User: The target is an OsmC family protein from Pseudomonadota, and the binder is a 93-residue minibinder.
Target sequence: MELVLIGTGGCSAFDVVHILEKGREAIEDCVVELDADRAETDPKVFTRIHMHFIVKGRALSHDKVKRAIDLSIEKYCSASAMMAKTATITHDFEVVETGAQ
Starting binder, the first template: SDYPYIITISGDTMTVQRLGDNPYTVTGTLRRDDDDNYYIRIPADEDDDDNYYIYALFRDDDGRYVFAPLRRSGNSYSIKFYVSNNYIEFVEQ

A model of the two together, with the target as the first chain:
Amino acid sequence: MELVLIGTGGCSAFDVVHILEKGREAIEDCVVELDADRAETDPKVFTRIHMHFIVKGRALSHDKVKRAIDLSIEKYCSASAMMAKTATITHDFEVVETGAQ
Amino acid sequence: SDYPYIITISGDTMTVQRLGDNPYTVTGTLRRDDDDNYYIRIPADEDDDDNYYIYALFRDDDGRYVFAPLRRSGNSYSIKFYVSNNYIEFVEQ
Repeated sequence: MELVLIGTGGCSAFDVVHILEKGREAIEDCVVELDADRAETDPKVFTRIHMHFIVKGRALSHDKVKRAIDLSIEKYCSASAMMAKTATITHDFEVVETGAQ
Repeated sequence: SDYPYIITISGDTMTVQRLGDNPYTVTGTLRRDDDDNYYIRIPADEDDDDNYYIYALFRDDDGRYVFAPLRRSGNSYSIKFYVSNNYIEFVEQ
């Protein structure tokens, strides 16, 4: 059900923002682009999930952003153990500087 | 943002208006799941039940809104999650 993808991706995005704010990073925005494939045959489980995080802010630490995302993904995989057994879950990210002239 | 959205909830309908270079407006029957997520489902192809959009709106414990437009095309799904209110103007009627 696509609502599971929506809930999971949303929670991951919230976690990234929360972690970076606790770390006092000047985060301004987080966009997550999620792409997924479902098996063609029953049970039509998800087989691939990729999440691309776009983290925007001023002078953000690349290492802190990576750590926040890694922690969010670890939490997602733990919460969705069944999906993690049948889907290949990958992620990457980019940092967008918003203070540049 | 580059793609500001205006989300209007009125009675049992939800309207999603996208502004900018490729503007559009869609309205659908508002639905609510068990996790207090609001959404509408818009067919993308009348002849293909596996080809549609979902526009979801939900709120975290800190009061932030997330807007999540989803496209399903066959067995492939693409979703964007916009966490900041910079992309969303929410209007309740």
Read every binding effect here as a prediction from modelled structures; nothing has been measured. Relative to the template, is R64->S + S78->M + F81->V expected to raise or lower binding to the target?

Model: Lower it, by a large predicted margin, so the template stays. In the template, R64 on strand 7 forms a salt bridge with the target's E21. On strand 8, S78 hydrogen-bonds to D35, while F81 lies against I6, G9, G10, V32 and L34 and makes a backbone H-bond to V32. The mutant gives no reliable bound arrangement, so its new contacts can't be read. One likely factor is that serine has no charge to offer E21, but the three changes can't be separated.

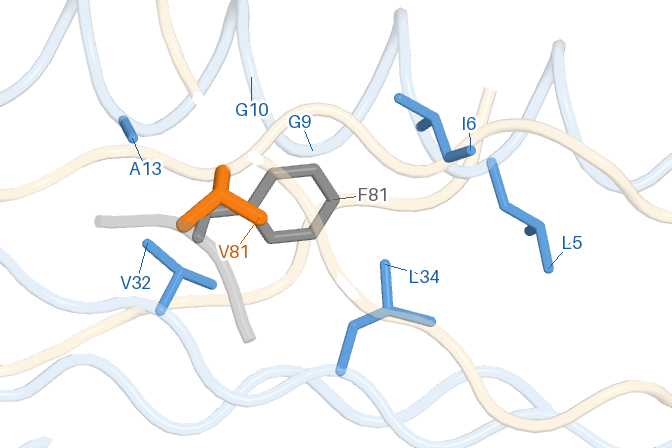
F81->V in close-up on the earlier design's pose, with the old side chain gray, the new one orange and target residues such as I6, V32 and L34 blue. Dashes in these pictures mark polar contacts in a single prediction; the discussion ignores those that don't recur across predictions.

User: Does F58->W + N75->H + S84->L hurt the binder's predicted binding?

Model: No, it is predicted to be essentially unchanged, and the template stays. On strand 6, W58 keeps F58's contacts with the target's I6, G10 and F14. In a loop, H75 keeps the backbone H-bond to R38, though its side chain now rests on E40 instead of R38. L84, in another loop, still touches D29 and adds V17 and E28. Tryptophan is probably tolerated at 58 because it is also large and aromatic.

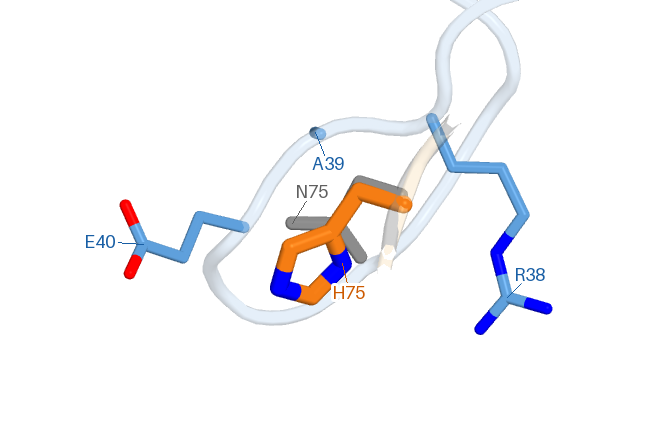
N75->H in close-up, with the target's R38, A39 and E40.

User: If we introduce Y52->F + R59->E, should we expect the binder to improve?

Model: No, expect a steep predicted decline; the template is kept. Both residues are on strand 6. Y52 packs against the target's E2 and hydrogen-bonds to it, whereas R59 only grazes F14. No dependable docked position emerges for the mutant. Phenylalanine lacks the hydroxyl that tyrosine can use for hydrogen bonding, which may matter at E2, but the charge reversal at 59 could equally be to blame.

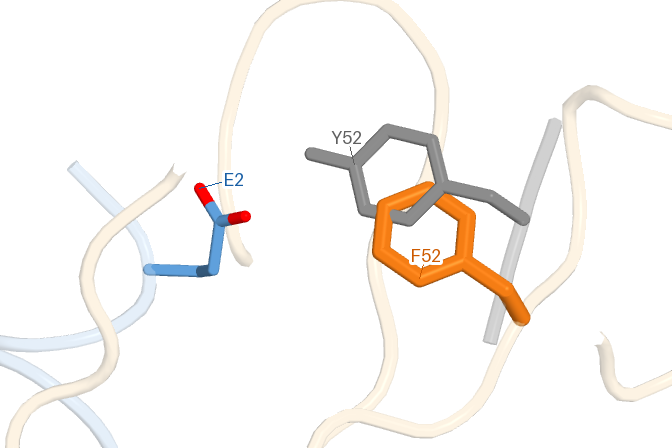
Y52->F on the earlier design's pose, beside the target's E2.

User: Where does Y52->M + L70->R + Y77->N stand relative to the template?

Model: Far behind it, by prediction, so nothing carries forward. Y52 holds E2 as before, and L70 on strand 7 covers the target's E2 and I6. Y77 on strand 8 does more: it packs on E2, L5, R38 and F46, hydrogen-bonds to R38, and makes a backbone H-bond to A36. The model can't place this mutant with confidence. Asparagine is much smaller than tyrosine and not aromatic, so it probably can't fill the same space, though the other two changes may also contribute.

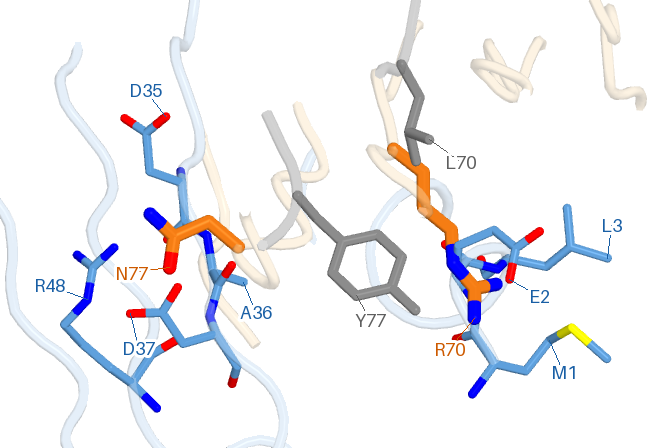
Y77->N and L70->R on the earlier design's pose, near target residues including E2, L3, A36 and D37.

User: Any predicted binding penalty from N75->D + I79->V?

Model: None, and no bonus either; the template stays. D75 retains the backbone H-bond to the target's R38 and the packing on it, but brings a negative charge close to E40. On strand 8, V79 keeps its backbone H-bond to L34 and its packing there, while losing L5. Elsewhere, I54 lets go of E2. Valine is still hydrophobic, which probably explains why the slightly smaller side chain is tolerated.

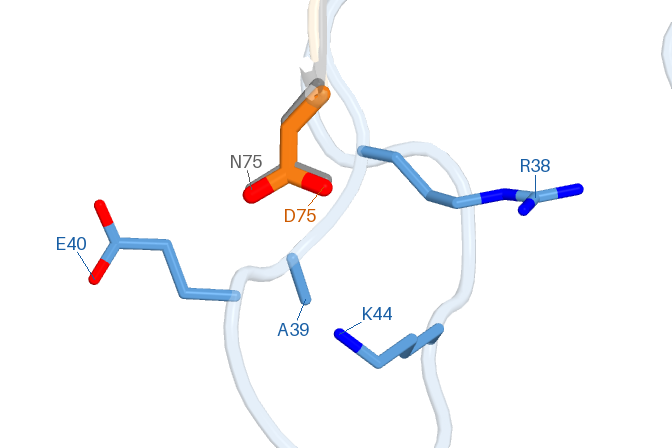
N75->D in close-up, with the target's R38, A39, E40 and K44.

User: Would F58->Y + S76->L be expected to raise or lower binding?

Model: Lower it, and by a lot in the predictions. The template still has F58 against the target's I6, G10 and F14, and S76 on strand 8 hydrogen-bonding to D37. With both changed, the bound position becomes uncertain. Leucine's side chain can't hydrogen-bond to D37, and tyrosine brings a polar hydroxyl to a greasy patch; either could contribute, and this pair can't say which.

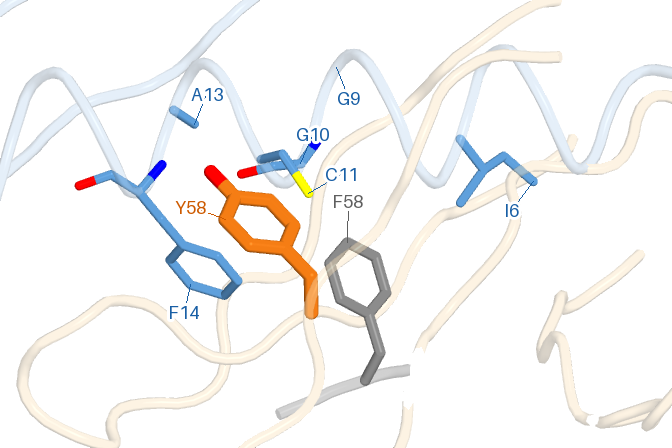
F58->Y on the earlier design's pose, with target residues including I6, G10 and F14.

User: Does Y52->R + I79->A + F81->Y hurt the binder?

Model: Yes, severely, according to the prediction, and the template is unchanged. The contacts at stake are Y52 with the target's E2, I79 with L5 and L34, and F81 with the I6, G9, G10, V32 and L34 patch. None can be traced reliably in the mutant. Alanine offers much less hydrophobic surface than isoleucine, a plausible part of the loss, but the three changes arrive together.

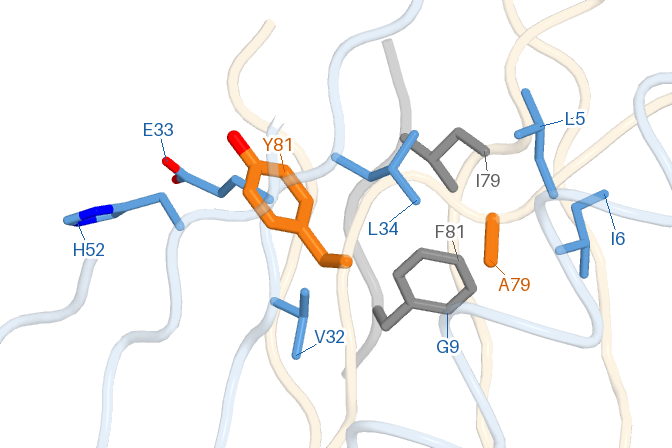
F81->Y and I79->A on the earlier design's pose, near target residues including L5, I6, V32 and L34.

User: If we introduce V66->A + K80->R + F81->I, should we expect improvement?

Model: Yes, a plain predicted improvement, so all three changes enter the template. On strand 7, A66 still touches the target's F14. On strand 8, R80 keeps K80's packing on E33, adds V31 and gains a salt bridge with E33. I81 gives up I6, G10 and L34 but holds G9 and the backbone H-bond to V32. Nearby, I79 picks up I6, while Y87 loses its H-bond to D29. The new charge pairing at E33 is a reasonable explanation, though no variant isolates it.

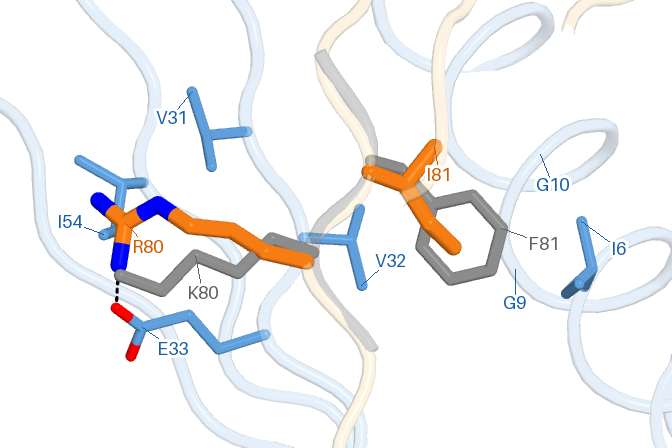
F81->I and K80->R in close-up, with target residues including I6, G9, V32 and E33.

User: Where does I54->F + D60->E + S76->T stand against this new template?

Model: Level with it, by prediction, so the template doesn't move. On strand 6, F54 packs on the target's E2, L3 and I6, where I54 touches only E2, and E60 stays on F14. T76 loses the H-bond to D37. Other contacts shift both ways: N75 gains E40 and N86 an H-bond to the backbone of E28, while A56 loses I6, F58 loses F14 and Y77 loses E2. Perhaps the larger aromatic side chain at 54 offsets those losses.

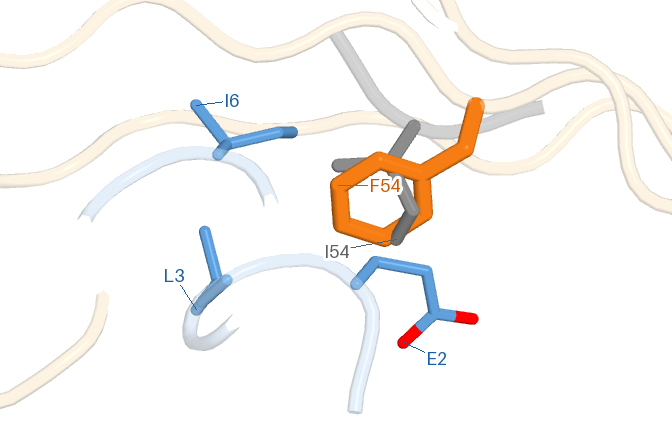
I54->F in close-up, with the target's E2, L3 and I6.

User: Any penalty from D62->A + L70->G?

Model: None predicted, and no bonus; the template stays. D62, in a loop, only brushes the target's H18, and A62 makes no lasting contact. G70 has no side chain to cover E2 and I6, so L70's packing disappears, and I79 also loses L5. The contacts alone would suggest a cost, and they don't explain why none is predicted.

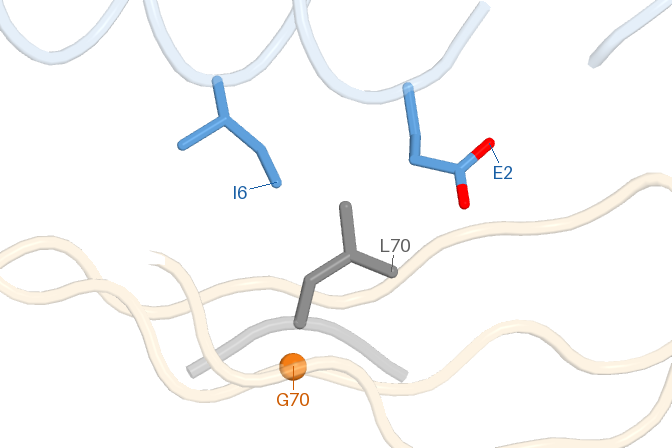
L70->G in close-up, with the target's E2 and I6.

User: Is F58->Y + N75->F expected to raise or lower binding?

Model: Lower it, by a wide predicted margin. The template's F58 sits on the target's I6, G10 and F14, and N75 packs on R38 while making a backbone H-bond to it. The mutant has no trustworthy docked form. F58->Y appears in an earlier steep decline too, so its added polarity is a suspect, but both times it has company.

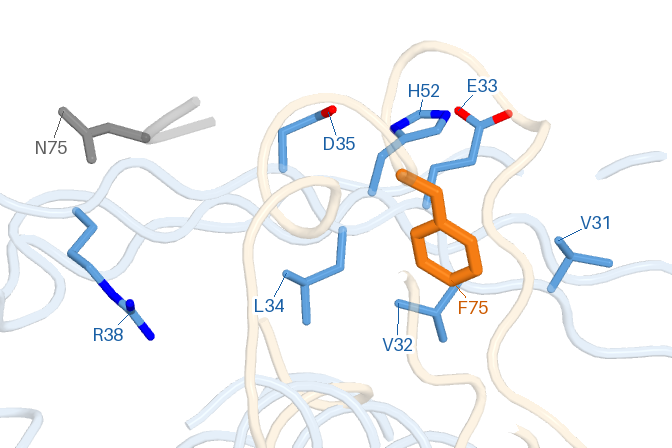
N75->F on the earlier design's pose, near target residues including V32, L34, D35 and R38.

User: Does F58->D + A66->E + Y77->N hurt binding?

Model: Yes, very badly in the predictions, and the template holds. F58 and A66 both touch the target's F14, and Y77 spans E2, L5, R38 and F46. The mutant's placement is too uncertain to read. Putting negative charges at 58 and 66, against a hydrophobic patch, is probably unfavorable, but losing Y77 could matter as much.

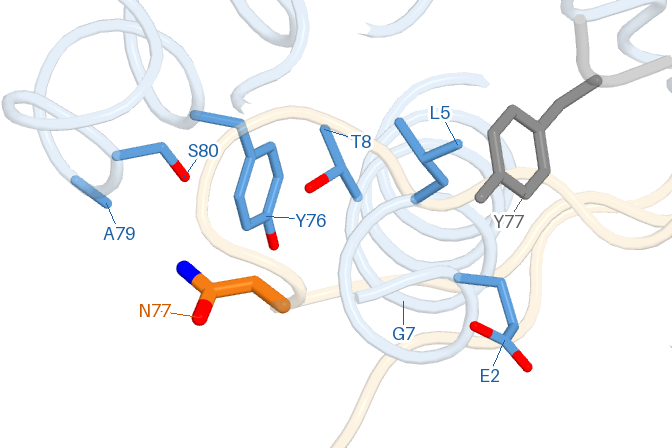
Y77->N on the earlier design's pose, with target residues including E2, L5 and G7.

User: If we introduce F58->L + D61->K, should we expect the binder to improve?

Model: Yes, plainly, by prediction, and both changes join the template. L58 stays on the target's I6 and F14 but leaves G10. D61, in a loop, has no lasting contact, and neither does K61. The contacts therefore don't explain the gain. Swapping a negative charge for a positive one may suit a target surface rich in acidic residues, but that is only a possibility.

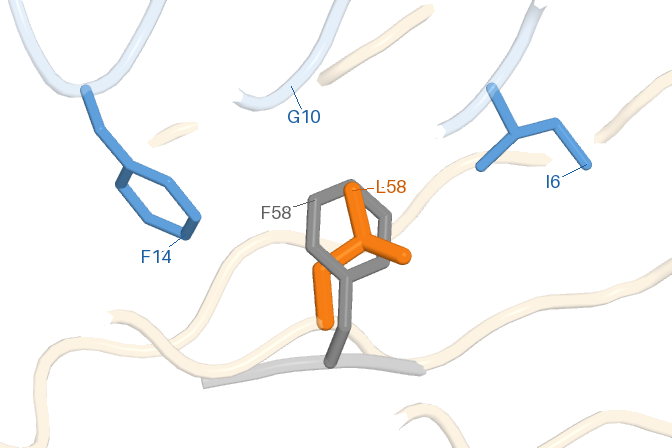
F58->L in close-up, with the target's I6, G10 and F14.

User: Where does R64->I + L70->V stand relative to the updated template?

Model: Behind it, with a plain predicted loss. R64 now packs on the target's F14 and V17 as well as pairing with E21; I64 makes no lasting contact. V70 keeps I6 but drops E2. L58, D60 and A66 all come off F14, despite new contacts from D33 to L3, Y65 to G10 and A68 to I6. Losing the positive charge opposite E21 is a likely contributor, though V70 is not ruled out.

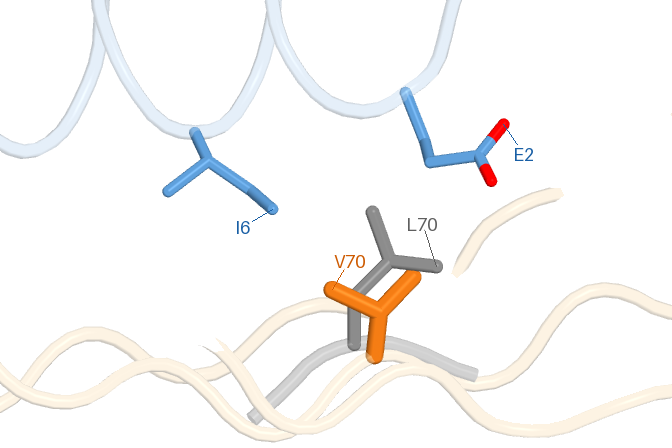
L70->V in close-up, with the target's E2 and I6.

User: Any penalty from A56->M + R59->E + V91->I?

Model: Yes, a heavy predicted one, so the template remains. On strand 6, A56 packs on the target's I6 and R59 barely reaches F14; V91 on strand 9 has no steady contact. The model finds no convincing bound form. Methionine is much bulkier than alanine and may crowd I6, but the reversed charge at 59 is just as open to suspicion.

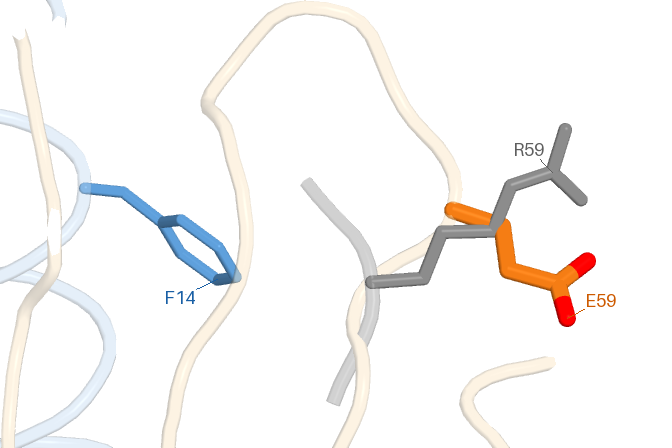
R59->E on the earlier design's pose, beside the target's F14.

User: And A56->M + R59->E + E92->R: would it raise or lower binding?

Model: Lower it, again by a large predicted margin. A56->M and R59->E return, now with a change at E92, a strand 9 residue that doesn't touch the target. The bound form is once more unresolved. The shared pair is the likelier source of trouble, but neither member is tested alone.

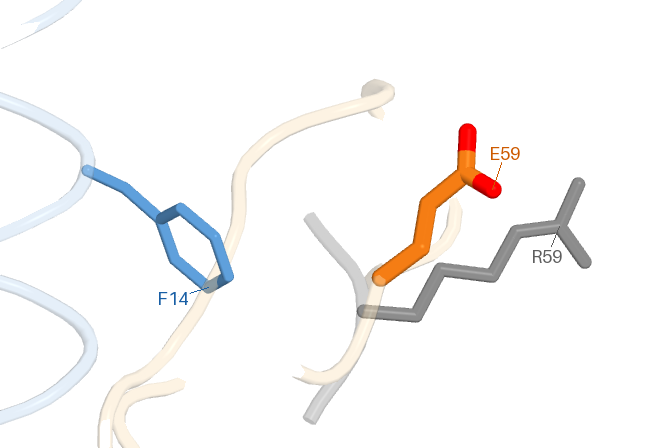
R59->E on the earlier design's pose, this time from the mutant with E92->R, beside the target's F14.

User: Does S73->D + S76->D hurt the binder?

Model: No, predicted binding is essentially unchanged, and the template stays. S73 on strand 7 has no lasting contact before or after. D76 trades S76's H-bond to the target's D37 for a nearby like charge, and S78 loses its H-bond to D35. Repulsion between acids would suggest a cost, so the contacts don't explain the level result.

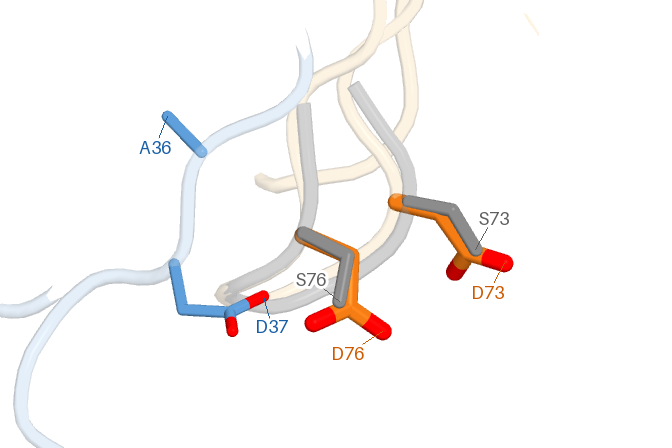
S76->D and S73->D in close-up, with the target's A36 and D37.

User: Should we expect improvement from A68->Q + Y77->A + S78->T?

Model: No, expect a sharp predicted decline. A68 on strand 7 scarcely meets the target's I6, S78 hydrogen-bonds to D35, and Y77 makes its broad set of contacts around E2, L5, R38 and F46. The mutant can't be docked with any certainty. Alanine removes the whole aromatic ring at 77, a probable contributor, though not an isolated one.

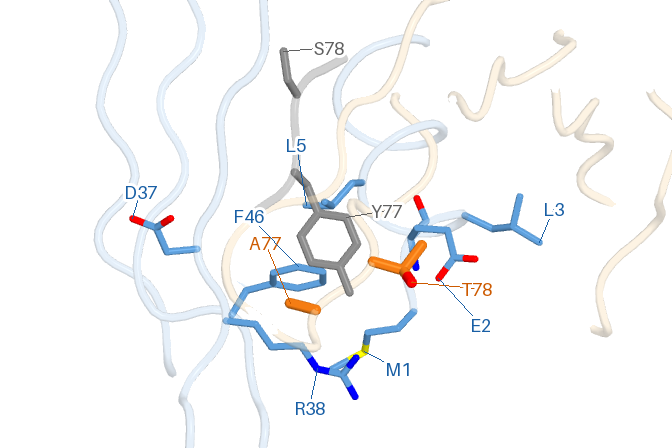
Y77->A and S78->T on the earlier design's pose, with target residues including E2, L5, R38 and F46.

User: Where does L70->Y + N86->Y stand?

Model: Behind the template, with a plain predicted loss. Y70 still packs on the target's E2 and I6. N86, in a loop, packs on D29 and hydrogen-bonds to it, but Y86 makes no lasting contact, and Y77 loses E2. The missing polar contact at D29 may be part of the reason.

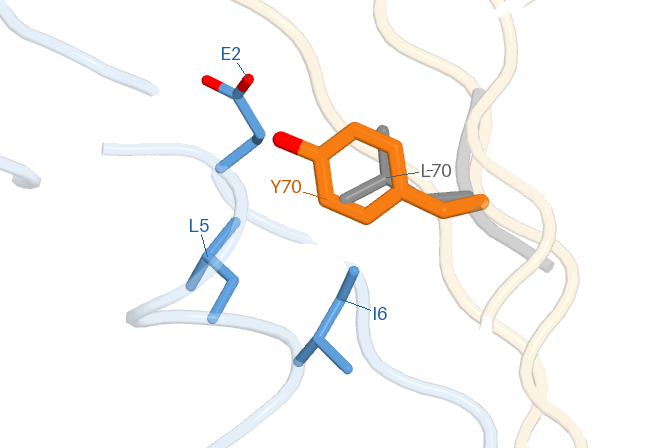
L70->Y in close-up, with the target's E2, L5 and I6.

User: So which design is the overall best?

Model: The template carrying V66->A, K80->R, F81->I, F58->L and D61->K, which is predicted to bind better than the start.
Best design: SDYPYIITISGDTMTVQRLGDNPYTVTGTLRRDDDDNYYIRIPADEDDDDNYYIYALLRDKDGRYAFAPLRRSGNSYSIRIYVSNNYIEFVEQ

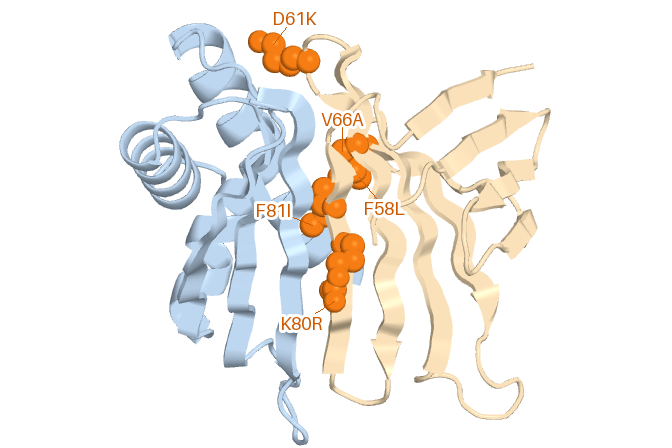
The whole final complex, with the target pale blue, the binder pale orange and the side chains that differ from the start shown as orange spheres.

User: What does this target want from a binder?

Model: The predictions favor a strand 8 that runs along the target's C30 to A36 stretch through backbone H-bonds, with hydrophobic side chains facing inward. At 81, isoleucine works against G9 and V32; at 79, isoleucine or valine serves L34. On strand 6, position 58 accepts phenylalanine, tryptophan or leucine against I6 and F14, while tyrosine and aspartate appear only in steep declines. Small alanine suits 56 and 66.

Keep the tyrosines at 52 and 77: every mutant replacing either falls far behind, though always with other changes. Keep positive charge at 64 for E21 and at 80 for E33. Keep R59 too, since glutamate there features in three large declines, never alone. S78 and N86 are also best left to their polar contacts with D35 and D29.

Some positions are more forgiving. Position 75 tolerates histidine or aspartate, and 76 tolerates threonine or aspartate. Position 70 gives mixed results, even tolerating glycine in one pair. Above all, avoid putting charge into the I6 and F14 patch or shrinking Y77; these are the predictions' best-supported cautions, not proven rules.